Researcher: The target is a polymerase beta nucleotidyltransferase domain-containing protein from the Parcubacteria group: MVDIKNVKPQIEKLAKRYNLALLVLFGSQATGLTHKESDVDVAYYSHGKLDFNHEILLNADLTGIFRNDKVSLINLKTASPLIAKEIVSKGVVLHTDDNFLFSQLYARVLRMYEEASPIFELRRQYLDYKIAKYRHV

The starting binder is a nanobody, numbered sequentially like the target: EVQLVESGGGLVQTGDSLRLSCAASGSDFSDYAMAWFRQAPGKQRELVARVSSNGYPGYADFAKVRFTISRDTAKQTVYLQMSSLRPEDTAVYYCAVYVNGESYWGQGTQVTVSS

Modelled complex:
Amino acid sequence: MVDIKNVKPQIEKLAKRYNLALLVLFGSQATGLTHKESDVDVAYYSHGKLDFNHEILLNADLTGIFRNDKVSLINLKTASPLIAKEIVSKGVVLHTDDNFLFSQLYARVLRMYEEASPIFELRRQYLDYKIAKYRHV
Amino acid sequence: EVQLVESGGGLVQTGDSLRLSCAASGSDFSDYAMAWFRQAPGKQRELVARVSSNGYPGYADFAKVRFTISRDTAKQTVYLQMSSLRPEDTAVYYCAVYVNGESYWGQGTQVTVSS
């Protein structure tokens, strides 16, 4: 289990080094449903671009901070609407520049999720149609 | 300005060892993670090893047993100790750091492993 109080000073320095607007712990470490050797799942939102090579270095510093070689990173700018909604809804905030920025991101993630929901509704309607069809055929 | 200079490459035989060095200048890098990457001809650049600002190492699977990354913060230098070298380790090796939204790379050092 990540000890958030213990790592907070290091997380704040890291956020400045990598120009991060938001850093969120999610998954089993955030819910407390950890097993031995559980991964540390972390989502980030950067002010600038953070390409694949930059993510590797951010990962390296996070593994040092958490003392855990299994750190997974998710970029909130490119995460799917479903994953992004889970992260902002159920995650534990490690760092944010301000609550207004987090509120704006949260609203954007919810809007993206809602825009995808007609696809989910069409799939549900299709399943209902198939079930009803089998009842009479 | 940030500069990274790799050295220590060369032509060696299968089974040999090499130690690569990356000298960093132009800033204080004590608070930054650093990494070694490699690129073989016609292939994409790939991670070899990385070291956190506080010295915590990590390795690609092919490197876990045979390579060791370390750093000397006072000298602003990162090392890659390579042992049991194989022909497939032939590549240009680059060190890298990410500072204030930008990645910095050295010009690379060639490692060639003959059979």

Where do they meet?

Modeller: On a mostly helical surface, at target R17 and Y18 and from L50 to D69. The binder uses all three CDR loops, plus framework F37, L47 and W105 against target N53 and I56. Structures and binding changes alike come from a model's predictions, not from measurement.

Researcher: Does binding get worse or better with D to Q at position 31 and Y to H at 98?

Modeller: Much better, the model predicts, and both enter the working design. In CDR1, Q31 keeps the backbone hydrogen bond to target R17. In CDR3, the smaller H98 retains tyrosine's contacts with target Y18 and L50 but leaves H54. Binder S53 and Y56 gain hydrogen bonds to target R17 and D69. The loops may settle better, though neither change can take the credit alone.

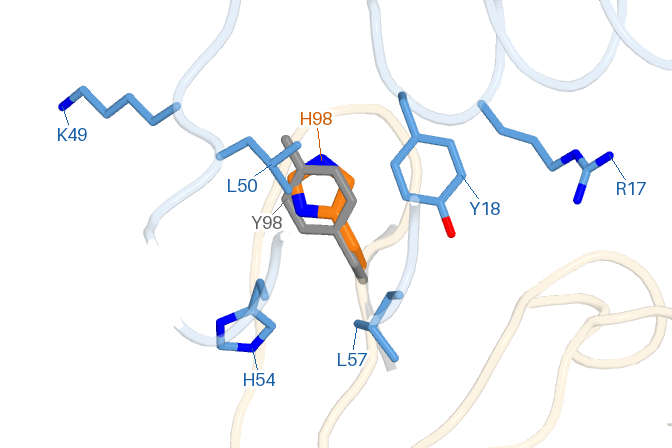
Y to H at 98 near target Y18, L50 and H54, with the old side chain gray, the new one orange and target residues blue. The close-ups each come from a single predicted structure, whose polar contacts are dashed; some don't hold up in repeat predictions, and the text doesn't count them.

Researcher: Judge Y to M at position 32, R to L at 50 and V to L at 99. Does binding drop?

Modeller: Yes, predicted binding drops sharply, and the model cannot place the binder reliably. Binder Y32 normally rests on target R17, V99 grazes it, and R50 in CDR2 lies against target A60. Losing the ring or arginine's reach and charge could be responsible.

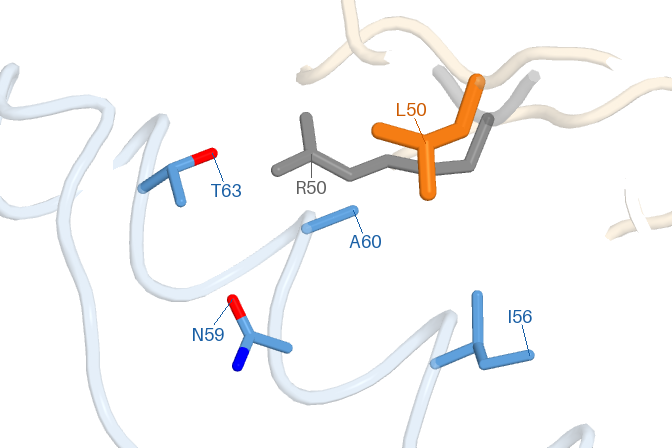
R to L at binder position 50, near target I56, N59, A60 and T63.

Researcher: After R to K at position 50 and S to Y at 52, does the binder attach better?

Modeller: No, it is predicted to attach far less well, with no dependable arrangement. Both original residues touch target A60. Lysine keeps the charge, but lacks arginine's flat tip, and tyrosine may be too bulky where serine fits.

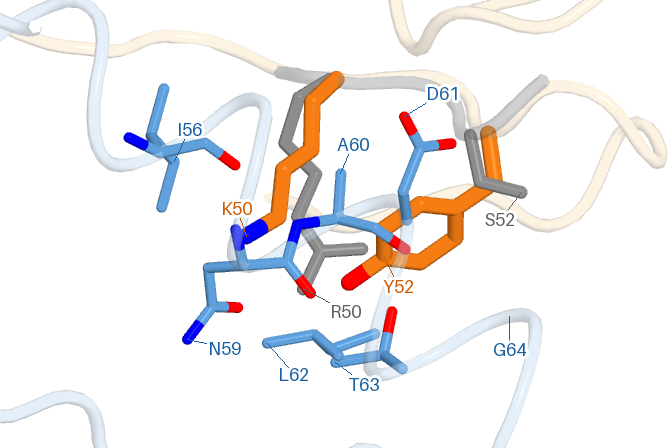
R to K at 50 and S to Y at 52, laid onto the earlier pose near target A60 and T63.

Researcher: Is binding preserved, improved or reduced following M to R at position 34 and S to V at 53?

Modeller: Greatly reduced in the prediction, which leaves the docking uncertain. Binder S53 hydrogen-bonds to target R17 and D61, and valine has no hydroxyl to offer. Binder M34 only brushes target L57 and usually points into a nanobody's core, where a charge could disturb the fold.

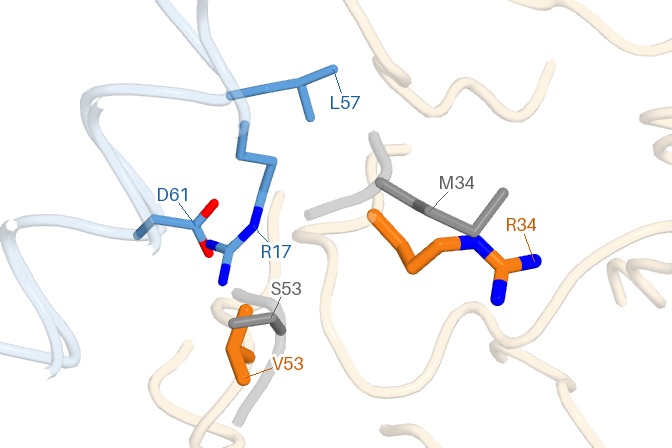
M to R at 34 and S to V at 53, near target R17, L57 and D61.

Researcher: What is the expected outcome of V to N at position 99 and Y to H at 104?

Modeller: Probably much weaker binding. Binder V99's light touch on target R17 and Y104's backbone hydrogen bond to target H54 both disappear, as do the bonds that binder S53 and Y56 gain in the first step. The original side chains may help shape CDR3.

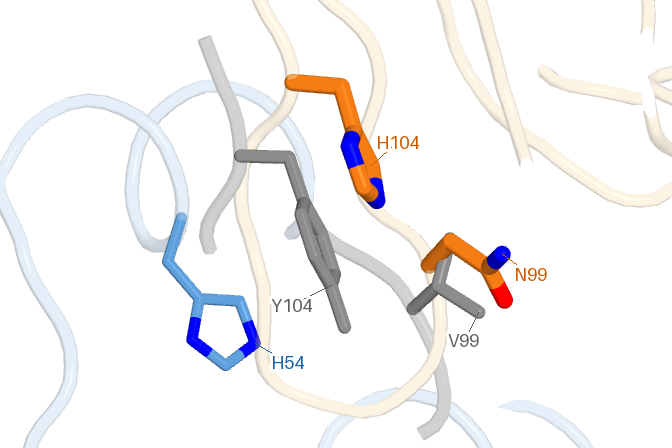
V to N at 99 and Y to H at 104, with target H54.

Researcher: Worse or better with Y to N at position 56 and H to T at 98?

Modeller: Much worse, most likely, with no convincing complex predicted. Binder Y56 covers target T63, G64 and D69 and hydrogen-bonds to D69, while H98 meets target Y18 and L50. Shorter side chains plausibly leave both ends of the site underfilled.

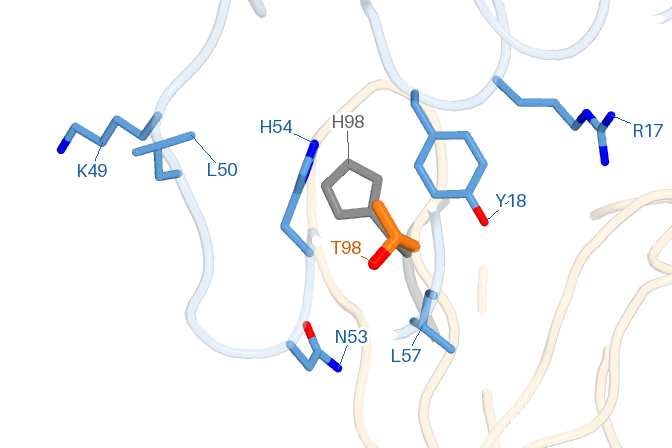
H to T at 98, near target Y18, L50 and H54.

Researcher: Does binding drop with H to A at position 98 and N to S at 100?

Modeller: Yes, steeply, according to the model. Binder A98 touches target H54 but gives up Y18 and L50, and binder Y56 loses its bond to target D69. Serine skims target R17 just as asparagine does, so I suspect the missing ring.

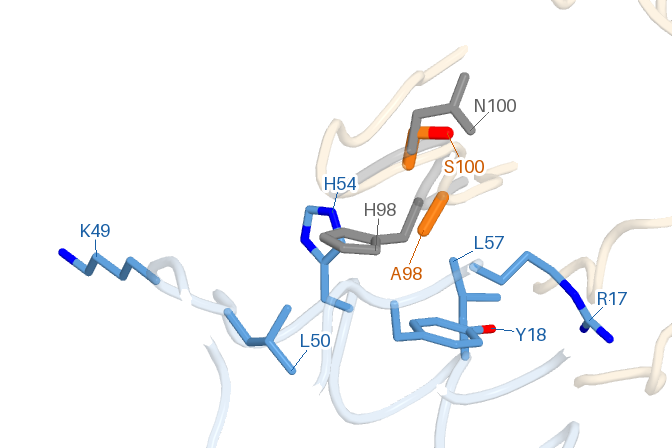
H to A at 98 and N to S at 100, near target R17, Y18, L50 and H54.

Researcher: Does it attach better after S to N at position 53 and Y to F at 104?

Modeller: No, predicted attachment is far poorer and the binder's position is unresolved. Asparagine can hydrogen-bond, but may be too long to replace binder S53 between target R17 and D61. Binder Y104 bonds to target H54 through its backbone, so that contact doesn't explain why losing its hydroxyl would matter.

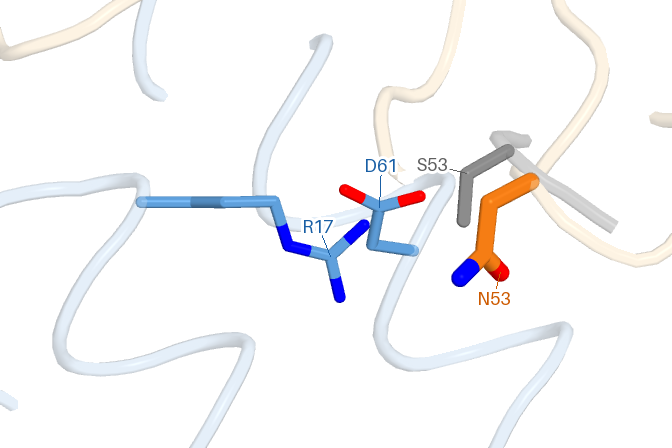
S to N at binder position 53, with target R17 and D61.

Researcher: Is binding preserved, improved or reduced by Y to Q at position 32 and V to H at 97?

Modeller: Reduced, the model expects. Glutamine only grazes target R17, where tyrosine makes full contact. Binder H97 keeps valine's faint contact with target L57 but not H54. Binder R50 gains a salt bridge to target D69, apparently too little to offset this and the lost bonds from binder S53 to target R17 and Y56 to D69.

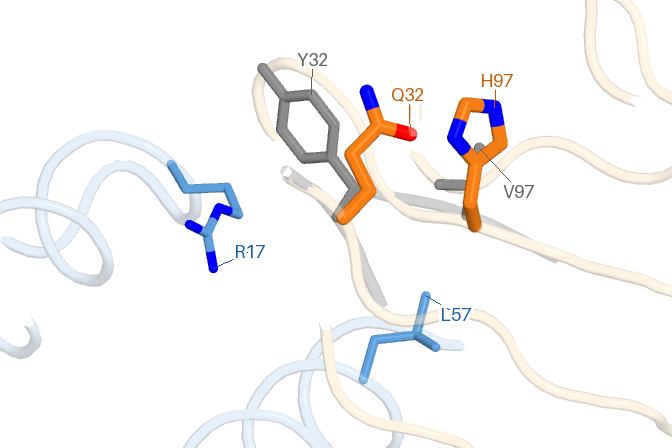
Y to Q at 32 and V to H at 97, with target R17 and L57.

Researcher: What is expected from R to S at position 50 and N to Y at 54?

Modeller: Probably far weaker binding, and no trustworthy placement. Serine may leave a gap where binder R50 meets target A60. Binder N54 sits at the edge of target G64, where a large ring could crowd the helix.

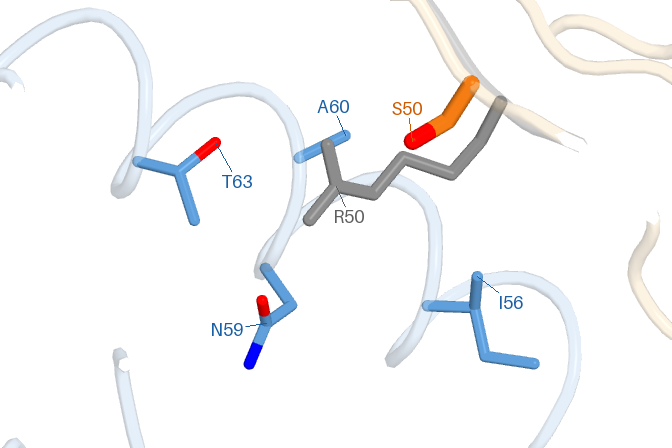
R to S at binder position 50, near target I56, N59, A60 and T63.

Researcher: Worse or better with N to S at position 100, G to Q at 101 and S to I at 103?

Modeller: Better, most likely, so all three join the working design. Binder S100 still just brushes target R17. Q101 keeps glycine's backbone bond to R17, adds a hydrogen bond to target K16's backbone and touches N19. I103 spans target N53, H54 and L57, where serine meets only H54. That added polar reach and hydrophobic cover may both help. The binder also shifts: its A33 moves from target L57 to A60 and D61, and Q31 loses its bond to target R17.

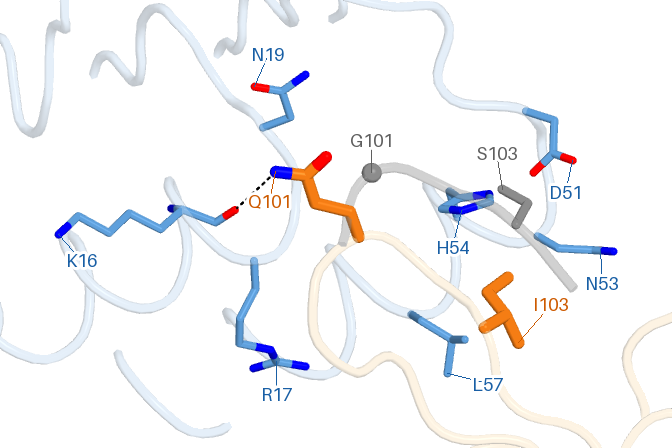
G to Q at 101 and S to I at 103, near target K16, R17, N19, N53, H54 and L57.

Researcher: Judge H to V at position 98, Q to G at 101 and I to L at 103. Does binding drop?

Modeller: No, predicted binding holds roughly steady, and the working design stays. Binder V98 keeps histidine's backbone bond to target R17 and its current contacts with Y18 and L57. G101 loses target K16 and N19, and L103 loses L57. New hydrogen bonds, from binder G101, R50 and N54 to target H54, N59 and G64 respectively, may compensate.

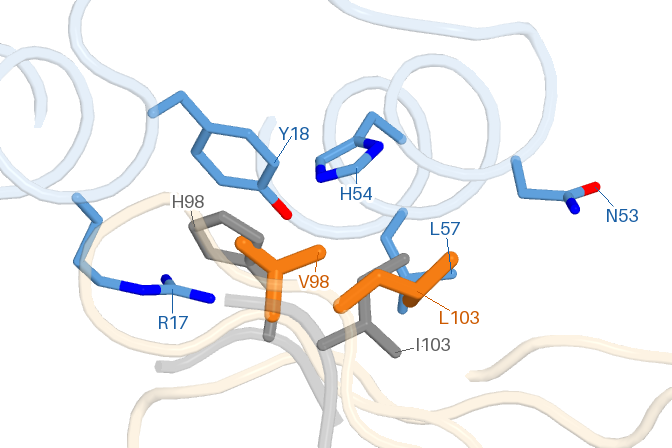
H to V at 98 and I to L at 103, near target Y18, N53, H54 and L57.

Researcher: Does it attach better after A to L at position 33, N to I at 54 and Y to H at 56?

Modeller: No, far less well in the model, which finds no reliable fit. Binder A33 sits against target A60 and D61, perhaps leaving no room for leucine. Binder N54 is peripheral, but Y56 covers target T63 and R67 to D69 and bonds to R67's backbone, a reach histidine may lack.

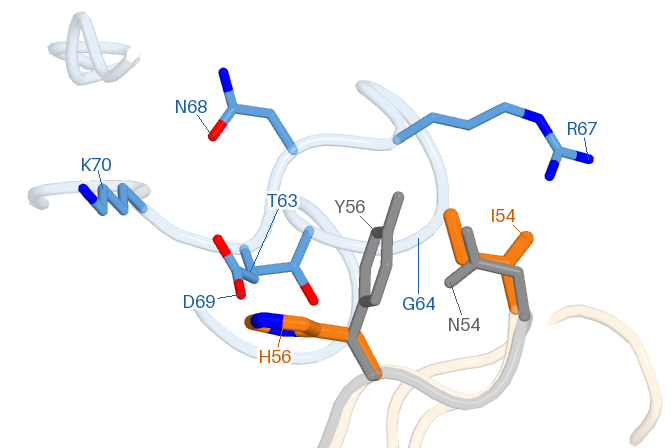
N to I at 54 and Y to H at 56, laid onto the earlier pose near target T63, G64 and R67 to D69.

Researcher: Is binding preserved, improved or reduced following H to A at position 98 and Q to F at 101?

Modeller: Strongly reduced, by prediction. Binder A98 keeps its backbone bond to target R17 but no longer nestles against it. F101 gains contacts with target Y18 and H54 and loses the bond to K16. Most contacts survive, so they explain the size of the drop poorly.

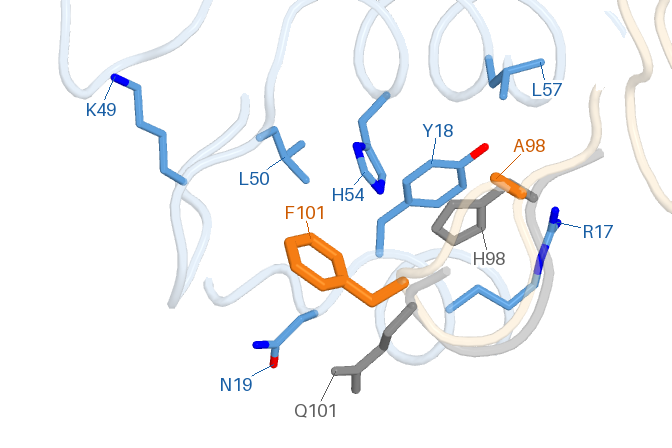
H to A at 98 and Q to F at 101, near target R17, Y18, N19 and H54.

Researcher: What is the expected outcome of H to Y at position 98 and S to N at 100?

Modeller: Probably much weaker binding. Restored binder Y98 keeps target Y18 and L57, adding H54 and a bond to R17's backbone. However, binder N100 loses serine's light contact with target R17, and Q101 loses its backbone bond there. The larger side chains may displace the loop.

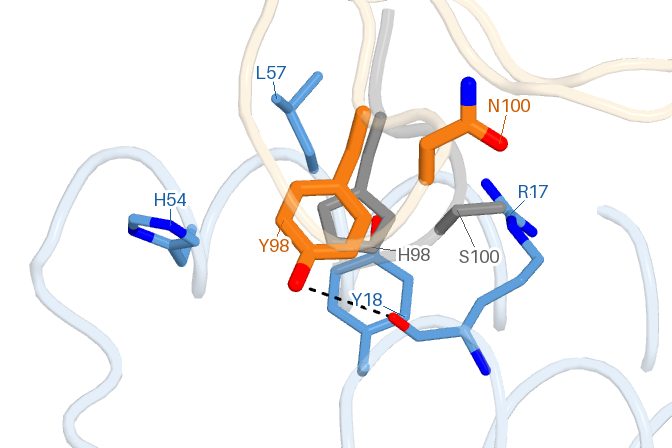
H to Y at 98 and S to N at 100, near target R17, Y18, H54 and L57.

Researcher: Worse or better with A to K at position 33, R to T at 50 and I to Y at 103?

Modeller: Far worse, most likely, and the modelled complex is unreliable. Binder A33 and R50 both meet target A60, and I103 fits against target N53, H54 and L57. Lysine and tyrosine could overfill their spaces while threonine falls short.

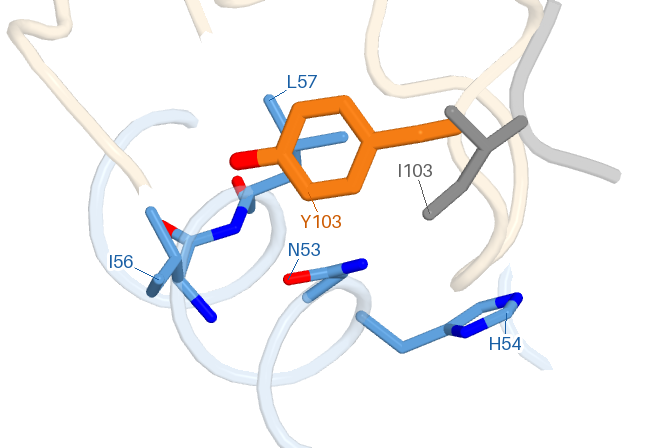
I to Y at 103, laid onto the earlier pose near target N53, H54, I56 and L57.

Researcher: Does binding drop with D to T at position 28 and H to A at 98?

Modeller: Yes, the predicted drop is large, with no secure placement. Binder D28 has no lasting contact with the target, whereas H98 meets target R17, Y18 and L57. Every variant with alanine at 98 fares badly, which suggests it is too small, though it never appears alone.

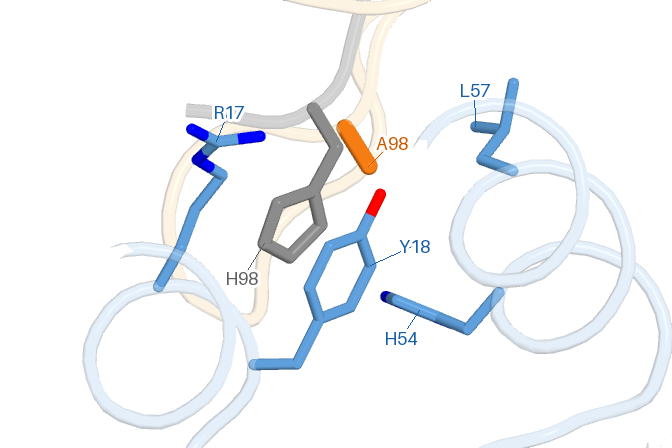
H to A at 98, near target R17, Y18, H54 and L57.

Researcher: Which design is best overall, and what does this target want?

Modeller: The one carrying Q31, H98, S100, Q101 and I103, predicted to bind far better than the start, with a confidently modelled interface: EVQLVESGGGLVQTGDSLRLSCAASGSDFSQYAMAWFRQAPGKQRELVARVSSNGYPGYADFAKVRFTISRDTAKQTVYLQMSSLRPEDTAVYYCAVHVSQEIYWGQGTQVTVSS

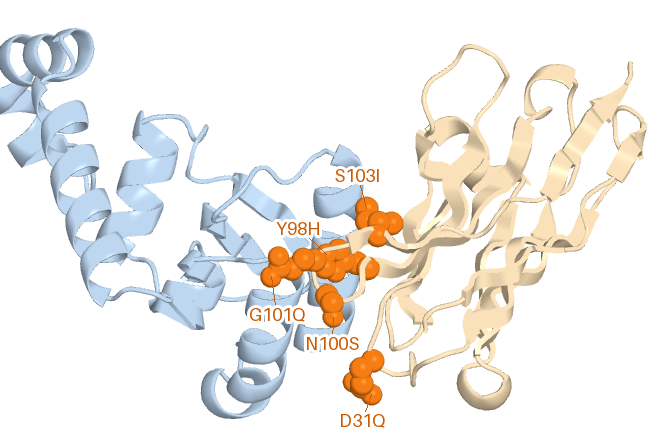
The final complex, target pale blue and binder pale orange, with side chains that differ from the start as orange spheres.

Modeller: The predictions favor a CDR3 with a medium-sized residue at 98, histidine or perhaps valine, against target Y18 and L57, and a branched hydrophobic one at 103 against target N53 and H54. Binder 101 bonds to target R17 through its backbone; glutamine adds reach to K16, though glycine can serve.

Elsewhere they favor keeping binder Y32 on target R17, small A33 and long R50 at target A60, serines at 52 and 53, Y56 across target T63 and R67 to D69, and framework F37 and L47 on target I56. They argue against alanine at 98, bulk at 33, 52 or 53, and replacing R50 or Y56. Since changes always come in groups, each single-position preference remains an inference.